Mutating a nanobody against 5-hydroxyisourate hydrolase

The target was 5-hydroxyisourate hydrolase from Actinomycetes: MTDSLVDSPRLAAIAGPTTSLTTHILDLALGRPAVGVEIRLERHDPPDWSLVCTGVTGSDGRITTWSAPVGPGTYRLVADSGAYFEATSRPTFYPEITIQIRLESLPHYHVPILLSPYSYSTYLGS

The starting nanobody, numbered sequentially along the chain: DVQLQASGGGSVQAGGSLRLSCVASQNIFEYYVVGWYRQVPGSQRERVALIDKDIIVVAGSVEGRFTISRDNAKNSIYLQMNNLKPEDSAVYYCRASSSREYWGQGTQVTVSS

Backbone model:
């Protein structure tokens, strides 16, 4: 198991073609994970955006593995908040949520989203 | 290029059942987010059911009545619709999404009271 023995500072300095990107959505109105939120991961390839892959939050509200490699670059997470709230008959101000992020030299990035029908926030987690 | 062909729609009385099928021209359903949406004229498409890996999500309005399934060997997904109601009348579209997004052309479901 080479991954468990790799010195993280040296691996980060080399900056390989992939990095780990995870996200977690919490439904603050219900106080629980937001399950079944579809998220498109798009890469900024100026002047356009390219679809990298699509995922759905699991029973813990997380996406921890994407079906395509994720590497350094500018990305956006486009979450279908509208369909999520509609499934439980709740109105929302947000038919979708777009969060643009910059992935650089770190081996791992975590992007939590705190979601309510009329408010959301996000931050760089760990 | 990948094409999705939806079928199985039709007219049925309330309380009846229908099974929708969506066949892909290539073997793409194993790793894609796959599912069914429906649209009534003048409204946006709404999500009915999805499968992503082992995650199944079903809309609250059809929970317990509709079941989504996937058969990778046949490049197909299905929607079993039981205890149909007039408000289920819509055009049903299948969808598959990963690095590309594909939609079927739709199949009409009409439920009469």
């Amino acid at each position: 198991m080479t991954d468990s023995l790799v010195d993280s500072p040296r691996l980060a300095a080399i900056a390989g073609p992939t990095t780990s990107l995870t996200t977690h959505i919490l439904d603050l109105a219900l106080g629980r994970p937001a399950v079944g939120v579809e998220i498109r991961l798009e890469r900024h390839d100026p002047p356009d955006w390219s679809l990298v892959c699509t995922g759905v939050t699991g029973s813990d509200g997380r996406i921890t593995t994407w079906s395509a490699p994720v590497g350094p670059g500018t990305y956006r997470l486009v979450a279908d908040s509208g369909a999520y709230f509609e499934a439980t008959s709740r109105p929302t101000f947000y038919p979708e949520i777009t969060i643009q992020i910059r992935l650089e030299s770190l081996p791992h990035y975590h992007v939590p989203i705190l979601l309510s029908p009329y408010s959301y926030s996000t931050y760089l987690g760990s | 290029d990948v094409q999705l062909q939806a079928s199985g729609g039709g007219s049925v009385q309330a309380g009846g059942s229908l099974r929708l099928s969506c066949v892909a021209s290539q073997n793409i359903f194993e790793y894609y987010v796959v599912g069914w949406y429906r649209q009534v004229p003048g409204s946006q498409r709404e999500r009915v059911a999805l499968i992503d890996k082992d995650i199944i999500v079903v809309a609250g309005s059809v929970e317990g009545r509709f079941t989504i399934s996937r058969d990778n060997a046949k490049n197909s997904i299905y929607l079993q619709m039981n205890n149909l109601k007039p408000e289920d009348s819509a055009v049903y579209y299948c969808r598959a999404s990963s690095s590309r997004e594909y939609w079927g052309q739709g199949t009409q479901v009409t439920v009469s009271s």

All structures and effects on binding here are computed estimates, untested by experiment.

The first mutant changed V to A at position 58, in the binder's CDR2, and its predicted effect on binding was favorable. V58 had made no steady target contact. The smaller alanine only grazed target A87, and binder V57 stopped packing against target G36, so the contacts did not explain the gain. This mutant became the working design.

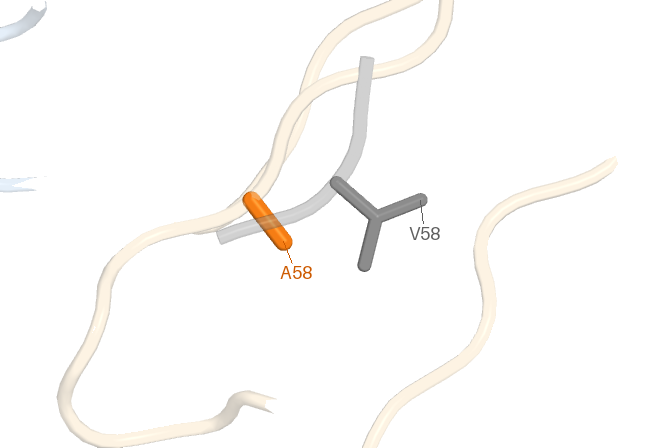
V to A at position 58, with no target residue near enough to draw; close-ups show old side chains in gray, new ones in orange and target residues in blue. The close-ups each come from a single predicted structure, whose polar contacts are dashed; the text counts only contacts that most of the models share.

Changing V to E at position 33, in CDR1, was a large predicted regression. Valine had rested against the target strand at T54, G55 and V56, whereas the mutant could not be placed reliably on the target. Burying a charge against this uncharged patch was probably costly.

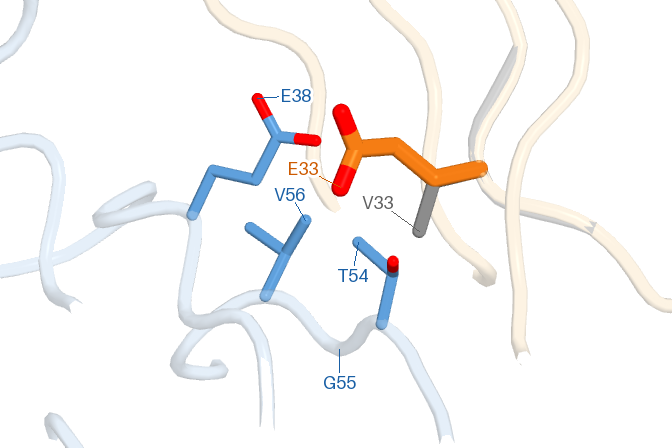
V to E at position 33, laid onto the earlier pose, with target E38, T54, G55 and V56.

Carrying S to A at position 99, in CDR3, the modeled complex appeared less stable. Both residues brushed target L51, V52 and C53. The serine hydroxyl may have suited this partly exposed spot, although no hydrogen bond to the target accounted for the difference.

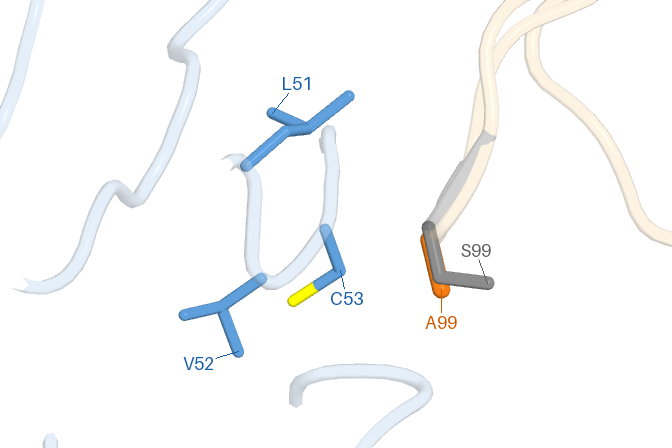
S to A at position 99, beside target L51, V52 and C53.

A mutant combining A to P at position 58, R to N at position 95 and S to Y at position 98 looked like a long step backward in predicted binding. No dependable binding mode emerged. In CDR3, R95 had formed a salt bridge with target E38, while S98 had hydrogen bonded to target S67 and, backbone to backbone, to T54. Asparagine lacks the charge, tyrosine is bulky and proline constrains the backbone, but their effects could not be separated.

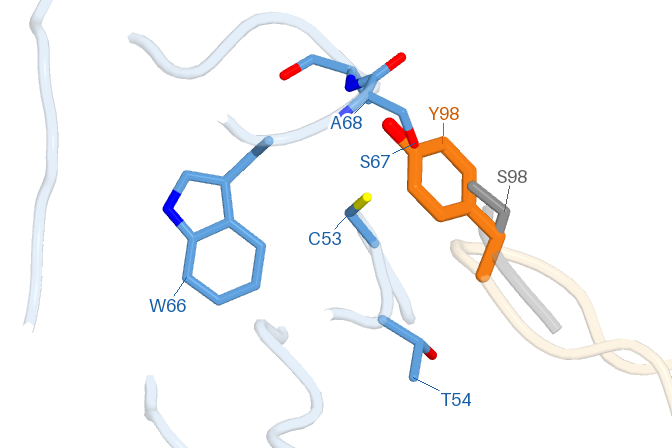
S to Y at position 98, laid onto the earlier pose, with target C53, T54, W66, S67 and A68.

The predicted effect of S to L at position 99 was strongly unfavorable. Leucine packed against target A68 in place of serine's light contacts with L51, V52 and C53. The new hydrophobic contact apparently did not make up for the added bulk or the missing hydroxyl.

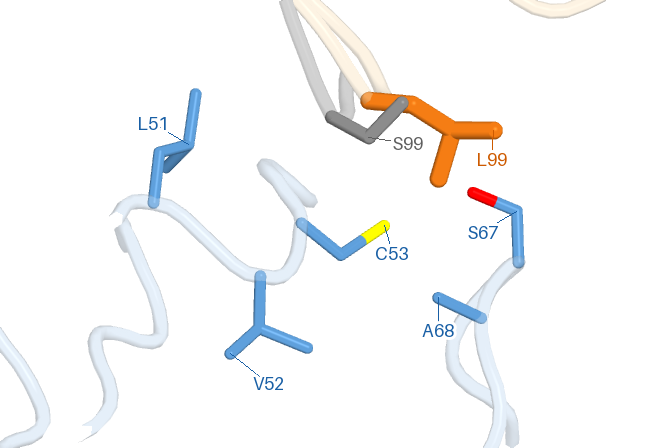
S to L at position 99, with target L51, V52, C53, S67 and A68.

Together, D to V at position 52, S to T at position 98 and R to Q at position 100 gave a steep predicted regression. The model lost any clear placement. Binder D52, in CDR2, had packed on target V56 and hydrogen bonded to its backbone, S98 had held target T54 and S67, and R100 had just reached target L51. Valine cannot make that side-chain bond and threonine might crowd position 98, but no single mutation could be blamed.

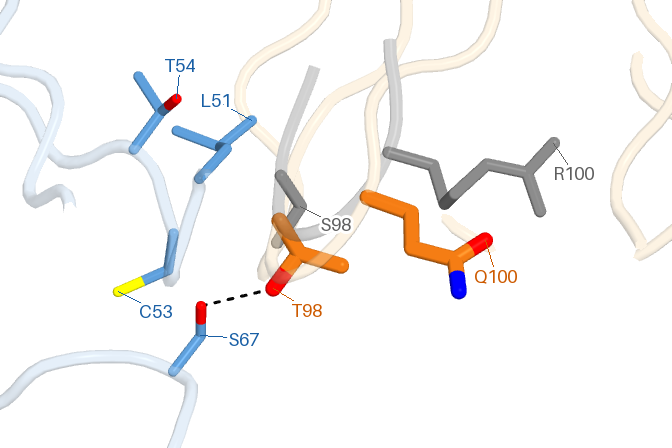
S to T at position 98 and R to Q at position 100, with target L51, C53, T54 and S67.

With L to V at position 50, in CDR2, the computed complex appeared much less stable. Leucine had packed against target V56, and the mutant's position on the target was uncertain. Valine is also hydrophobic but may have been too short to fill the space.

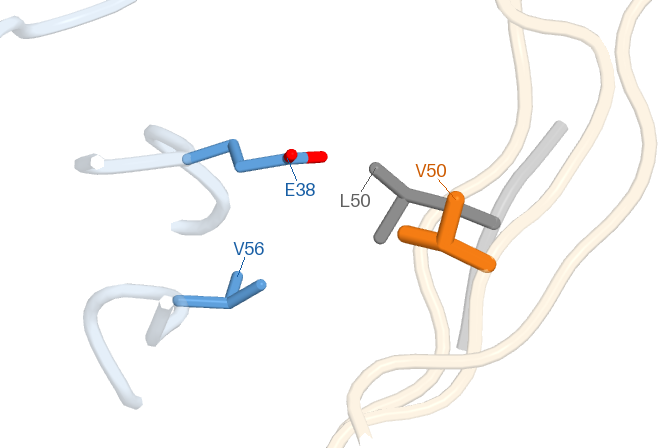
L to V at position 50, near target E38 and V56.

The mutant with L to K at position 50 looked far weaker in prediction. It too lacked a convincing placement. Lysine has the length, but it probably brought a charge where target V56 was better served by a nonpolar partner.

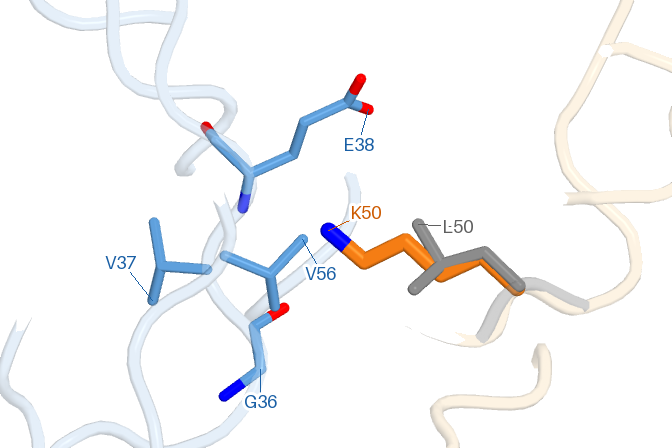
L to K at position 50, laid onto the earlier pose, with target G36, V37, E38 and V56.

For L to F at position 50, the modeled effect on binding was very unfavorable. Again the binding mode was unresolved. With shorter, charged and aromatic replacements all faring poorly, the contact with target V56 seemed to depend on leucine's shape as well as its hydrophobicity.

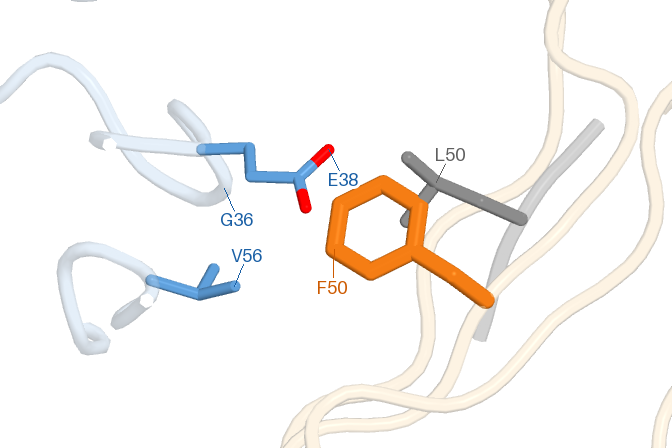
L to F at position 50, near target G36, E38 and V56.

Changing S to D at position 98 was a major predicted regression. Serine's bonds to target T54 and S67 gave way to an ill-defined complex. Aspartate is larger and harder to strip of water, which may have mattered this close to the target strand.

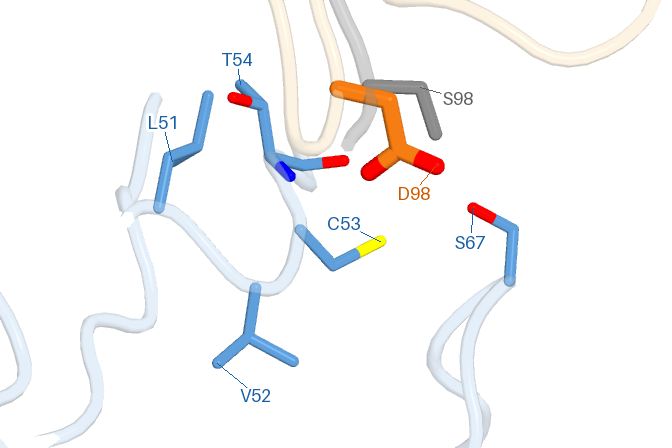
S to D at position 98, laid onto the earlier pose, with target L51, V52, C53, T54 and S67.

Carrying S to T at position 99, the modeled complex appeared more stable. Threonine kept the light contacts with target L51, V52 and C53 and added one with A68, although binder D52 lost its hydrogen bond to the target V56 backbone. Unlike alanine and leucine, it retained a hydroxyl, and its extra methyl probably filled a little space. The mutation joined A58 in the working design.

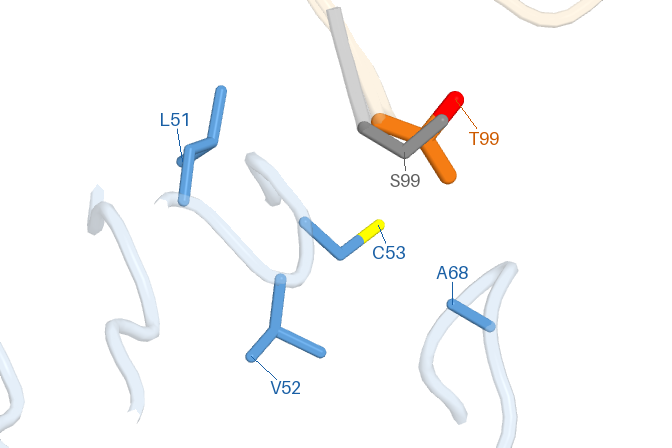
S to T at position 99, with target L51, V52, C53 and A68.

The mutant with S to T at position 97, in CDR3, looked like a wash for predicted binding. Threonine packed on and hydrogen bonded to target T54 as serine had, while binder V33 lost its contact with target G55. Either small hydroxyl residue seemed adequate, and the working design stayed unchanged.

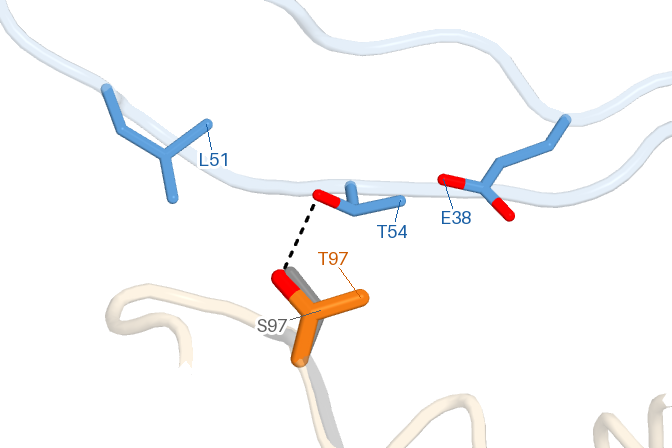
S to T at position 97, with target E38, L51 and T54.

The combined predicted effect of L to F at position 50, S to G at position 98 and T to I at position 99 was sharply unfavorable. No trustworthy arrangement was found. L50 had by now been packing on target E38 as well as V56, and the other two mutations removed hydroxyls, including the one bonded to target S67. F50 had already fared badly alone, so little could be concluded about G98 or I99.

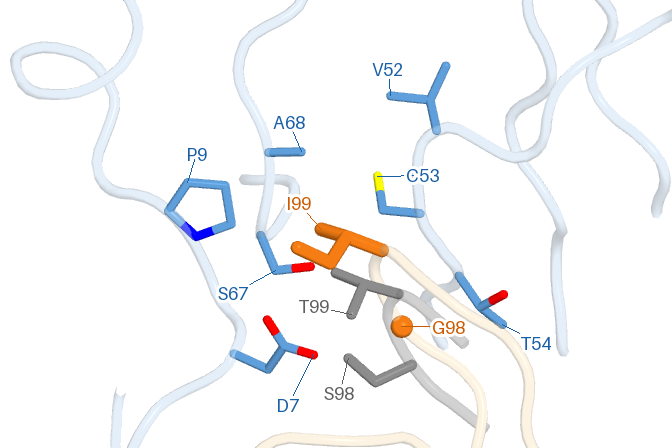
S to G at position 98 and T to I at position 99, with target D7, P9, V52, C53, T54, S67 and A68.

Changing T to F at position 99 was a large regression in computed binding. The ring still skimmed target L51, V52 and C53 but no longer A68, and contacts shifted elsewhere. Binder R47 moved its hydrogen bond from the backbone of target A83 to that of G36, binder I55 traded target V35 for V56, and binder D52 regained its bond to V56. Binder G60 lost its backbone bond with target E86. The bulky ring may have nudged the whole nanobody into a poorer fit.

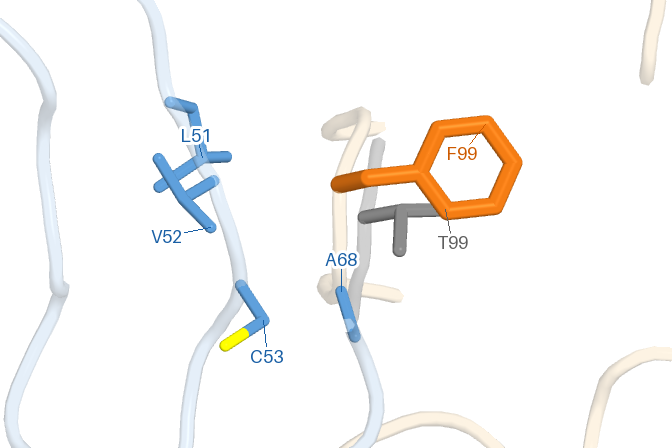
T to F at position 99, with target L51, V52, C53 and A68.

Carrying Y to T at position 31, D to Y at position 52 and S to T at position 97, the modeled complex appeared more stable. Position 31, in CDR1, had no steady target contact before or after. Y52 packed on target V56 as aspartate had, and T97 kept serine's contacts with target T54. An aromatic ring is a plausible partner for valine, and T97 alone had been neutral, but the gain could not be assigned to one mutation. All three entered the working design.

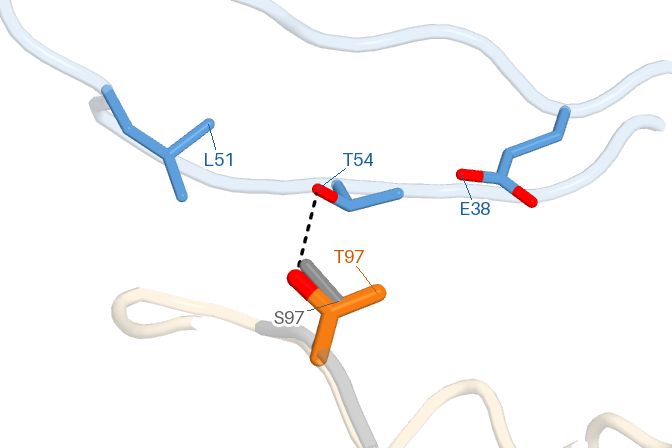
S to T at position 97, with target E38, L51 and T54.

On this background, the mutant with S to D at position 98 looked like a big step backward in predicted binding. Aspartate kept the bonds to target T54 and S67, and a further backbone hydrogen bond to T54 appeared. The contacts therefore did not explain the loss, though the cost of partly burying a charge would fit both D98 results.

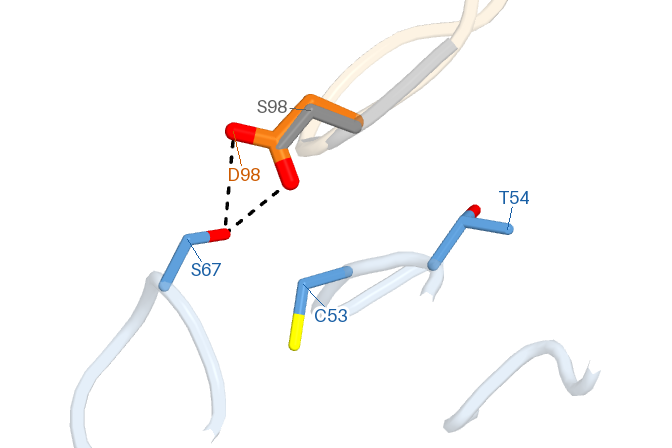
S to D at position 98, with target C53, T54 and S67.

For R to Y at position 95, the predicted effect on binding was severely unfavorable. Tyrosine could not reproduce arginine's salt bridge with target E38, and the nanobody had no well-defined placement. That charge pair probably helped anchor it.

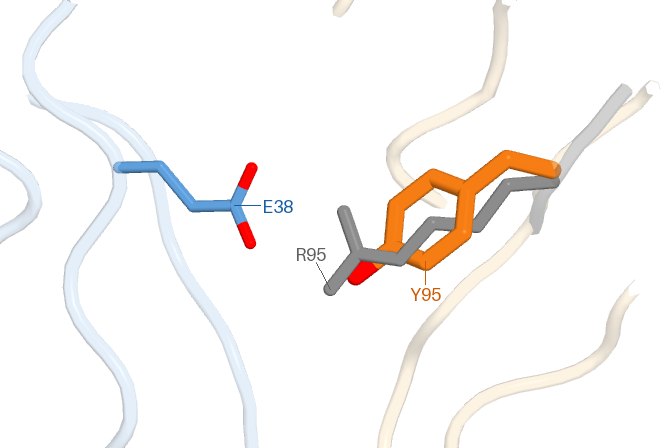
R to Y at position 95, laid onto the earlier pose, with target E38.

The best design carried T31, Y52, A58, T97 and T99. It was predicted to bind far better than the starting nanobody, with a confidently modeled interface.

Its sequence was: DVQLQASGGGSVQAGGSLRLSCVASQNIFETYVVGWYRQVPGSQRERVALIYKDIIVAAGSVEGRFTISRDNAKNSIYLQMNNLKPEDSAVYYCRATSTREYWGQGTQVTVSS

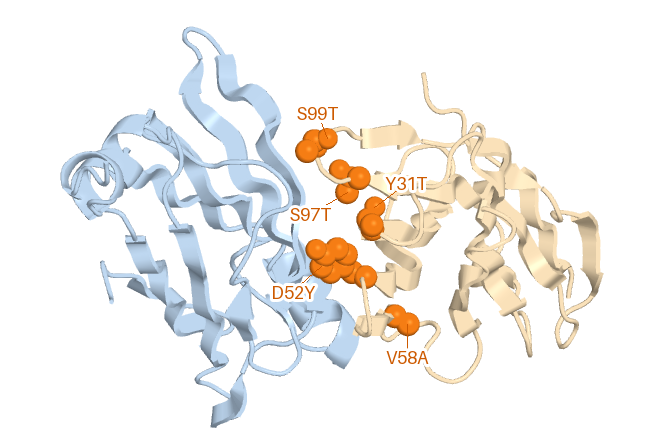
The final complex, with the target in pale blue, the binder in pale orange and side chains that differ from the start as orange spheres.

The predictions favored a binder that covered the target strand from T54 to V56 with uncharged side chains: valine at binder position 33 and leucine at 50, with tyrosine accommodated at 52. They favored arginine at 95 to pair with target E38, serine or threonine at 97 for target T54, and serine at 98 to bond with target T54 and S67. Threonine was preferred at 99, and alanine over valine at 58. Around this core, binder I55 packed on target V35 and G58, and framework R47 and G60 met target A83 and E86, though these positions were never varied. The changes to avoid, by these predictions, were acidic residues at 33 or 98, replacing L50 or R95, and stripping the hydroxyl from 99, especially in exchange for a large hydrophobic group.